The target is the TnsA-like heteromeric transposase endonuclease subunit from Actinomycetes.

Target sequence: MGSAALQDTEFRYRAVAGDWVVTRLGEADLAEVVRGLPVRAFPTYRGQRNYPGWLWLSTTCSLVGYESLLERDRLWLADFDPAVSWVSSQPFWVSGRDGSQVRRHVPDFLLQTTTGFVVVDVKPAELVNDARVAAVMGWTRRLCAARGWRYEVWSGADPVLLRNVRFMATVRRQVLVAEDVVGRVADAARAGMTIAQVEAAAGVEVEQGRPASLTLLWTRRWSVDLTRPLTGSSVLKDVA

Starting minibinder sequence: RSILERLIIILKLLEKAYKETKDDFPDPWSVYISNFKLLIKQFKKGKLSMSEEELREFIQEVLQELGEKNFDDLEEFIR

This is the structural model for those sequences.
Amino acid sequence: MGSAALQDTEFRYRAVAGDWVVTRLGEADLAEVVRGLPVRAFPTYRGQRNYPGWLWLSTTCSLVGYESLLERDRLWLADFDPAVSWVSSQPFWVSGRDGSQVRRHVPDFLLQTTTGFVVVDVKPAELVNDARVAAVMGWTRRLCAARGWRYEVWSGADPVLLRNVRFMATVRRQVLVAEDVVGRVADAARAGMTIAQVEAAAGVEVEQGRPASLTLLWTRRWSVDLTRPLTGSSVLKDVA
Amino acid sequence: RSILERLIIILKLLEKAYKETKDDFPDPWSVYISNFKLLIKQFKKGKLSMSEEELREFIQEVLQELGEKNFDDLEEFIR
Repeated sequence: MGSAALQDTEFRYRAVAGDWVVTRLGEADLAEVVRGLPVRAFPTYRGQRNYPGWLWLSTTCSLVGYESLLERDRLWLADFDPAVSWVSSQPFWVSGRDGSQVRRHVPDFLLQTTTGFVVVDVKPAELVNDARVAAVMGWTRRLCAARGWRYEVWSGADPVLLRNVRFMATVRRQVLVAEDVVGRVADAARAGMTIAQVEAAAGVEVEQGRPASLTLLWTRRWSVDLTRPLTGSSVLKDVA
Repeated sequence: RSILERLIIILKLLEKAYKETKDDFPDPWSVYISNFKLLIKQFKKGKLSMSEEELREFIQEVLQELGEKNFDDLEEFIR
């Protein structure tokens, strides 16, 4: 099916005020779509997943919905990624022909990044090769390609990286951050020091020092090798 | 059970988890201890810095992390 025919695919999203917008793939503007509300009004059995919930993201300063723990993992990585400026869940609904079938799909996330938008579907690795899943993902990929949108099918990350990001994410709520303690810890830091050395040099209580160190890591003022377990022995590579 | 009582009970669980953890590999307990001490102080002054919905979500996050460590006392709190 040619790119022009795909552009007639029905495309629906909820605007930021909550109103439905019914349009075509060819006319859709992801800059408007990404700020909208989830399209959960359509009854689909795919929305009946284990462990649905809401995760607060520092990127959006708001709750973002997820329908599985694997989806939640993708949100943690998105929230830590400095290239990501916005995240929305279930951003739009598409319906159209794929050969002899009519297909419908709601992607899991839409990311706004410094290099454009990314449409994300989250699938456990054991399901990626299921014929029905592959058919929907393949169709969705072709729709995204017809508009020049990036499309990602995501099945997980390195466990060490993910645990490090979850650990740093514990400080992502800025209202809980003691900014004067962060300032003292930042003033003590030099590249080449370990996190434990900086916390000791700052002269703060351990219960205040660690959250401040993690805040500096979360906000990218510090960098360390996140491919190794994050500990007090982790060495600062960059200090901003 | 009042919001203040819930915060205090969770703080006790976090302190227990912290004492039982001996390695420096990522555990969130010291961070959450700091957070809950601050929240208790804010509550006593009538000046919570987050909405009820945000607090409920944060409490759920902390309870989930405690449950992943399989602390028996957590099940008692859920009741």

Every structure and every effect on binding described here comes from computation, not from an experiment.

## Candidate 1: p.Ser49Lys

The predicted effect of p.Ser49Lys is neutral. Ser49 sits in a binder loop and rests against target Val175, and lysine keeps that contact without finding a partner for its charge. Elsewhere, binder Asn35 picks up a hydrogen bond to the backbone of target Thr170, and binder Met50 meets Val175, but these additions bring no net benefit. The starting design remains the running best.

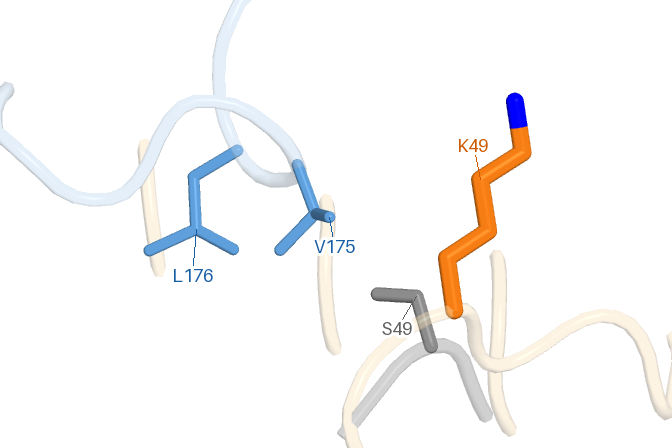
The p.Ser49Lys replacement, with the old side chain in gray, the new one in orange, and target Val175 and Leu176 in blue. Dashes in these pictures mark polar contacts in a single prediction; the text follows the consensus of the predictions, so the two can differ.

## Candidate 2: p.Phe58Val

With p.Phe58Val, in the binder's third helix, the predicted effect is negative. The phenylalanine ring lies against both Arg173 and Leu176 of the target, whereas the much shorter valine reaches only Arg173. Losing the hydrophobic contact with Leu176 is a likely cause, and the branched valine side chain is also generally less comfortable in a helix. Phe58 stays.

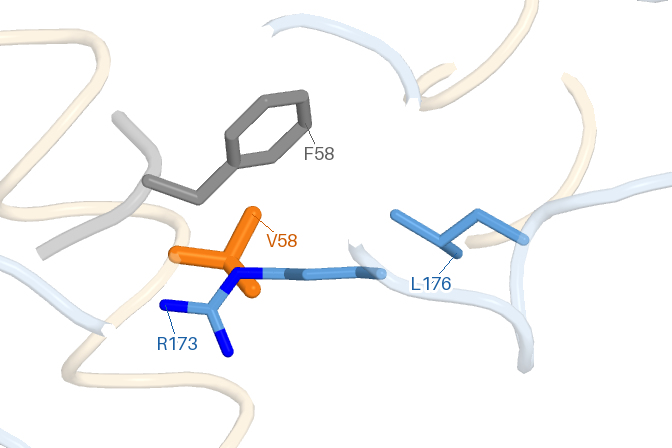
Binder position 58 under p.Phe58Val, beside target Arg173 and Leu176.

## Candidate 3: p.Glu65Arg

Reversing a charge in the third helix with p.Glu65Arg has a neutral predicted effect. Binder Glu65 forms a salt bridge with target Arg166. The incoming arginine hydrogen-bonds to the backbone of that residue instead, while placing its own positive charge near the target's. Either the new bond offsets the poorer electrostatics, or the salt bridge is worth little to begin with. The replacement is not kept.

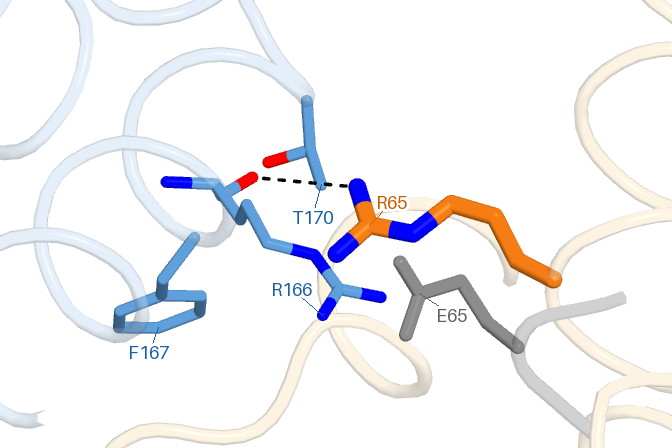
A close-up of p.Glu65Arg with target Arg166, Phe167 and Thr170.

## Candidate 4: p.Asp24Glu

For the loop replacement p.Asp24Glu, the predicted effect is negligible. Binder Asp24 pairs with the charge of target Arg210 and sits against target Thr231. Glutamate carries the same charge on a side chain one methylene longer, yet it makes no lasting contact with the target. Since the aspartate's interactions disappear at no evident cost, they probably contribute little. The running best is unchanged.

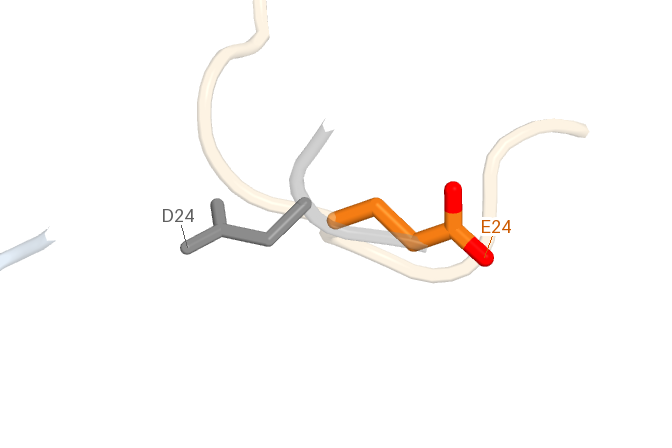
The p.Asp24Glu replacement, with the old binder superimposed on the new pose and no target residue near enough to show.

## Candidate 5: p.Lys37Tyr

The predicted effect is neutral when p.Lys37Tyr is introduced into the binder's second helix. The salt bridge from Lys37 to target Glu207 goes, and the tyrosine does not settle on any target residue. Binder Glu68 also loses its salt bridge with target Arg166.

In exchange, binder Leu38 reaches target Val177, binder Gln42 hydrogen-bonds to the backbone of target Val175, and binder Glu54 hydrogen-bonds to target Trp56. The gains and losses may roughly cancel, and Lys37 is retained.

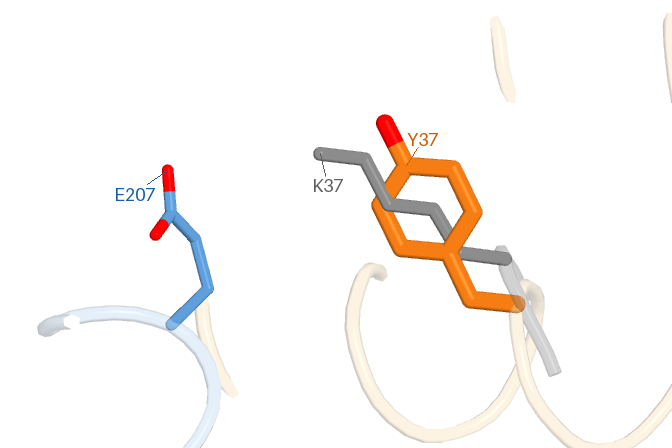
Binder position 37 under p.Lys37Tyr, shown with target Glu207.

## Candidate 6: p.Glu54Arg

The replacement p.Glu54Arg has a strongly negative predicted effect. In the running best, Glu54 of the third helix only grazes target Trp56. With arginine there, the binder can no longer be placed reliably on the target, so there are no trustworthy new contacts to interpret.

The loss of so light a contact hardly explains the result. One possibility is that a long, positively charged side chain is poorly tolerated in the neighborhood of target Arg173. The candidate is discarded.

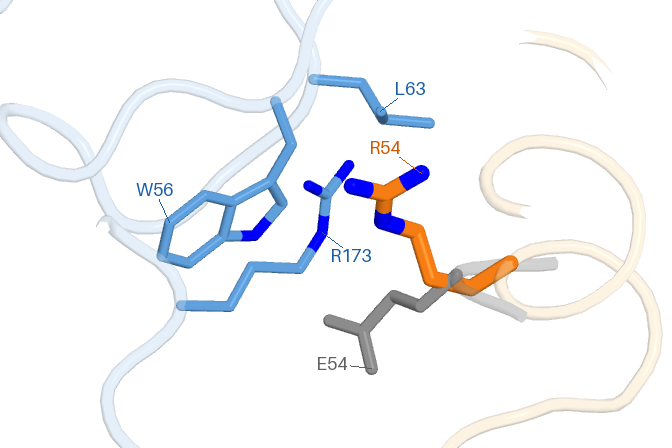
The p.Glu54Arg variant overlaid on the earlier design's pose, with target Trp56, Leu63 and Arg173.

## Candidate 7: p.Lys37Asn

Relative to the running best, the predicted effect of p.Lys37Asn is neutral. Asparagine is short and uncharged, and it offers no stable contact in place of the lysine's salt bridge to target Glu207. Binder Met50 gains contact with target Val175, while binder Glu68 parts from target Arg166.

Both tyrosine and asparagine remove the Glu207 salt bridge without a net penalty, which suggests that it is dispensable. That is common for surface ion pairs, whose charges are also well served by water. The starting design carries on.

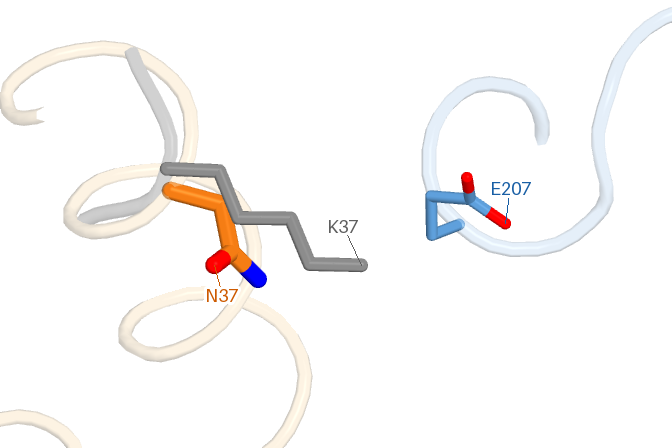
A close-up of p.Lys37Asn next to target Glu207.

## Candidate 8: p.Leu39Gly

For p.Leu39Gly, the predicted effect is negative, and by a wide margin. Leu39 extends from the binder's second helix onto target Leu176, which binder Asn35, Leu38, Met50 and Phe58 also touch. The glycine variant yields no dependable binding arrangement.

Removing the side chain probably leaves a hole in this largely hydrophobic cluster. Glycine also tends to destabilize helices, and this candidate cannot separate the two explanations. Leu39 is kept.

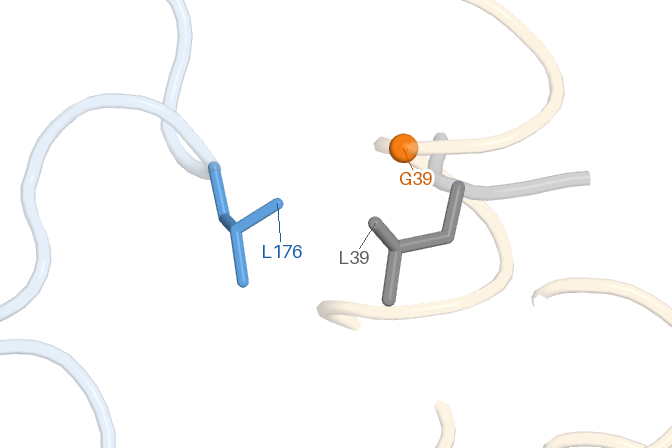
The p.Leu39Gly replacement and target Leu176.

## Candidate 9: p.Phe58Trp

Enlarging the aromatic ring through p.Phe58Trp gives a negative predicted effect. Tryptophan touches target Arg173 and Leu176 just as phenylalanine does, but the binder shifts on the target. Binder Val31 now meets target Phe167 and Leu214, and binder Asn35 hydrogen-bonds to the backbone of target Thr170. Meanwhile, the salt bridges from binder Lys37 to target Glu207 and from binder Glu68 to target Arg166 break.

A reasonable inference is that the bulkier indole fits this spot less well, even though it reaches the same neighbors. The running best keeps its phenylalanine.

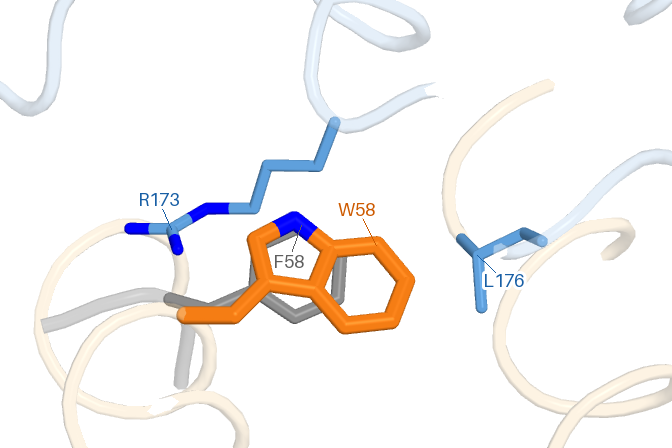
A close-up of p.Phe58Trp with target Arg173 and Leu176.

## Candidate 10: p.Asn35Gln

The predicted effect of p.Asn35Gln is positive. Asn35, in the binder's second helix, leans on target Leu176. Glutamine preserves that contact and adds a hydrogen bond to the backbone of target Thr170. Farther away, binder Glu54 settles against target Trp56 and hydrogen-bonds to it, while binder Glu68 loses its salt bridge to target Arg166.

The extra methylene plausibly lets the amide reach the target backbone more comfortably. Asparagine makes a bond to the same backbone in candidates 1 and 9 without an overall gain, so the geometry or the accompanying adjustments may matter more than the mere presence of the bond. This candidate becomes the running best.

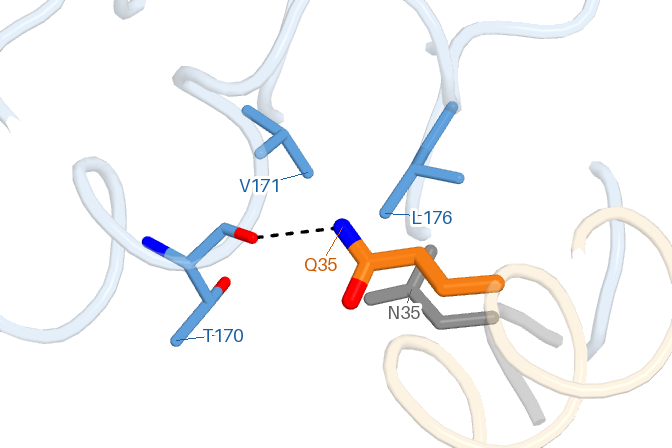
Binder position 35 under p.Asn35Gln, with target Thr170, Val171 and Leu176.

## Candidate 11: p.Gln60Glu

Added to the Gln35 design, p.Gln60Glu has no appreciable predicted effect. Position 60 belongs to the binder's third helix, but neither glutamine nor glutamate engages the target consistently from there. The added negative charge apparently has nothing to pair with across the interface, and the replacement is dropped.

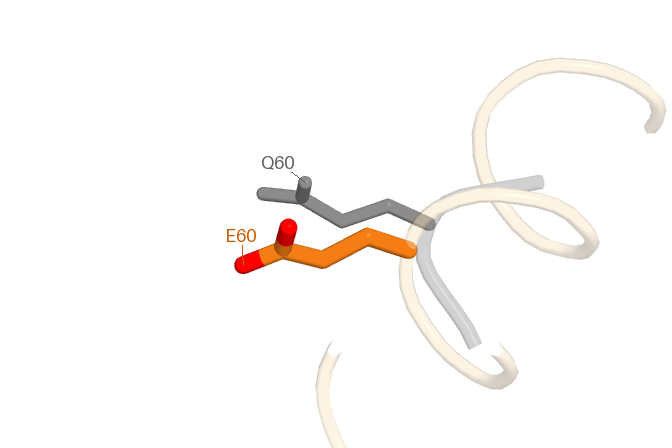
The p.Gln60Glu replacement, with no target residue within drawing range.

## Candidate 12: p.Glu54Leu

With p.Glu54Leu, the predicted effect comes out neutral. In the running best, binder Glu54 both rests on target Trp56 and hydrogen-bonds to it. Leucine cannot make that bond but still lies against the tryptophan, and the salt bridge between binder Glu68 and target Arg166 returns.

A negative charge therefore seems unnecessary at position 54. This suggests that the trouble in candidate 6 comes from introducing arginine more than from removing glutamate. With no gain from leucine, Glu54 stays.

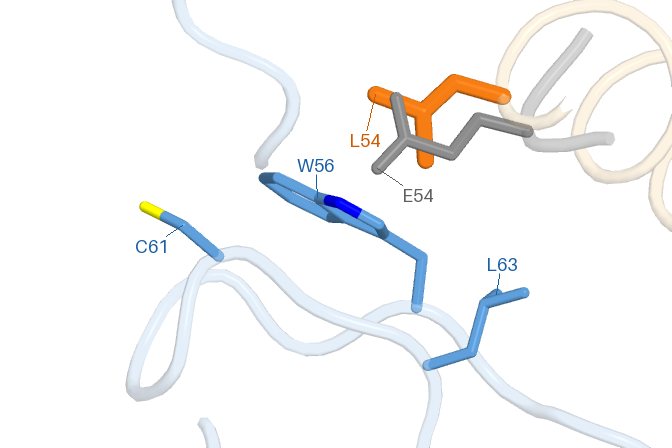
A close-up of p.Glu54Leu with target Trp56, Cys61 and Leu63.

## Candidate 13: p.Phe58Trp alongside Gln35

In the Gln35 background, the predicted effect of p.Phe58Trp is again negative. Both the old and the new ring contact target Arg173 and Leu176, so the contacts alone do not explain the decline. The salt bridge losses of candidate 9 do not recur, which points toward the fit of the tryptophan itself. Since the smaller valine also fares worse, phenylalanine appears well matched in size and shape, and it is retained.

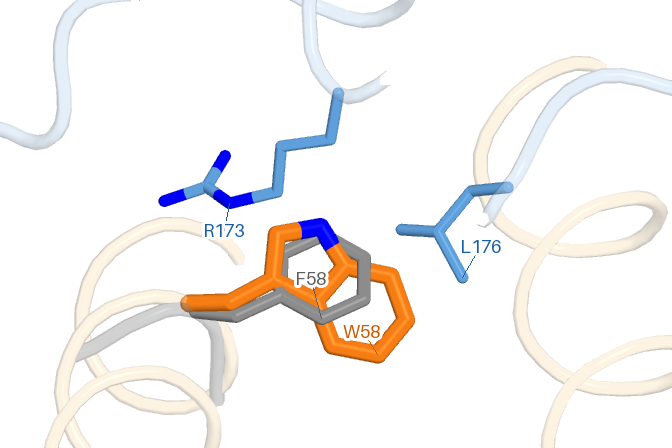
The p.Phe58Trp replacement in the Gln35 design, beside target Arg173 and Leu176.

## Candidate 14: p.Glu61Asn

A negative predicted effect follows from p.Glu61Asn. Glu61 reaches from the binder's third helix to form salt bridges with target Arg172 and Arg173. Asparagine, shorter and neutral, only brushes those arginines and target Leu55.

The likely cost is that adjacent positive charges on the target lose a shared partner. Unlike the ion pairs at binder positions 24, 37 and 65, this interaction seems to matter, perhaps because Arg173 also borders the hydrophobic cluster through binder Phe58. Glu61 remains in the running best.

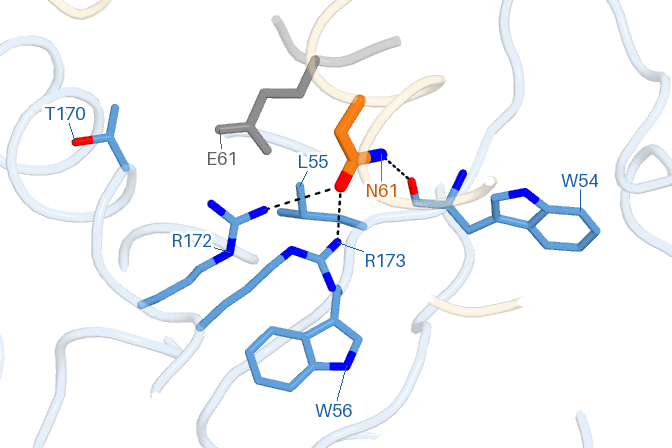
Binder position 61 under p.Glu61Asn, among target residues including Leu55, Arg172 and Arg173.

## Candidate 15: p.Pro26Gln

For p.Pro26Gln, in a binder loop, the predicted effect is positive. In the running best, Pro26 makes only glancing contact with target Arg163, Phe167 and Leu230. Glutamine lies against Arg163 and Phe167, and it hydrogen-bonds to target Asn164 and to the backbone of Leu230.

Proline's compact ring has little reach and no polar side-chain group. Glutamine offers methylenes for packing and an amide that can both donate and accept hydrogen bonds, which probably suits this mixed aromatic and polar surface. Freeing the loop from proline's backbone constraint may help too. The replacement is carried forward.

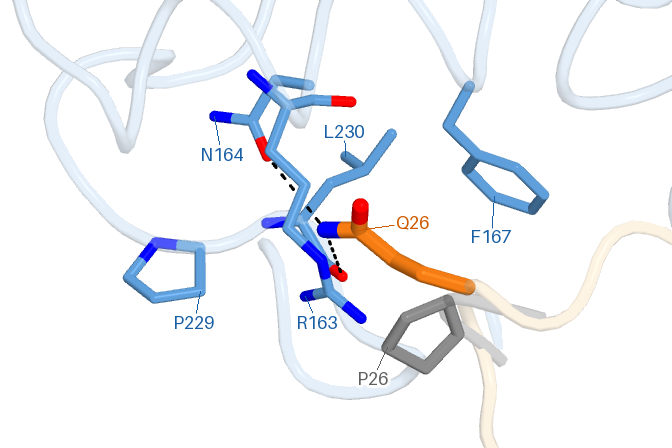
The p.Pro26Gln replacement with target Arg163, Asn164, Phe167, Pro229 and Leu230.

## The best design and what the predictions favor

The best design overall is p.Pro26Gln + p.Asn35Gln, and its predicted effect on binding relative to the start is strongly positive.

Final minibinder sequence: RSILERLIIILKLLEKAYKETKDDFQDPWSVYISQFKLLIKQFKKGKLSMSEEELREFIQEVLQELGEKNFDDLEEFIR

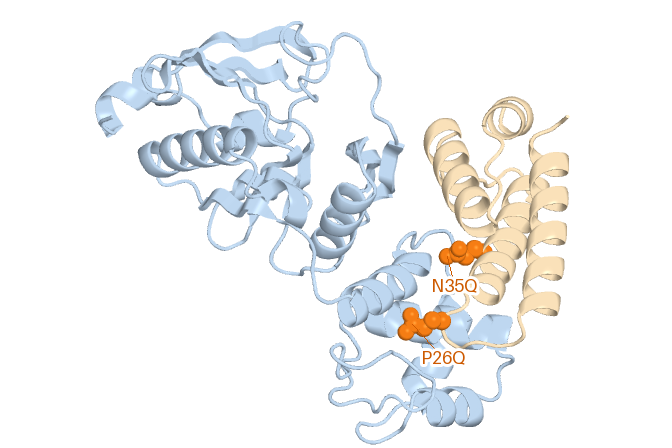
The whole final complex, with the target in pale blue, the binder in pale orange, and the side chains from p.Pro26Gln + p.Asn35Gln as orange spheres.

The predictions favor a hydrophobic cluster around target Leu176, supplied here by binder Leu38, Leu39, Met50 and Phe58. They support keeping leucine at 39 and phenylalanine at 58, while the roles of Leu38 and Met50 rest on modelled contacts alone. Beside the cluster, they favor glutamate at binder position 61, facing target Arg172 and Arg173. Binder Glu57 also pairs with Arg173, though it is untested.

The gains come from glutamines that combine packing with hydrogen bonds to the target backbone: binder Gln35 at target Thr170 and Leu176, and binder Gln26 at the patch formed by target Arg163, Asn164, Phe167 and Leu230. Binder position 54 accepts either glutamate or leucine against target Trp56, and the replacements tried at binder positions 24, 37, 49, 60 and 65 make little difference.

What the predictions disfavor in the binder is glycine at 39, arginine at 54, either valine or tryptophan at 58, and a short neutral amide in place of the acid at 61.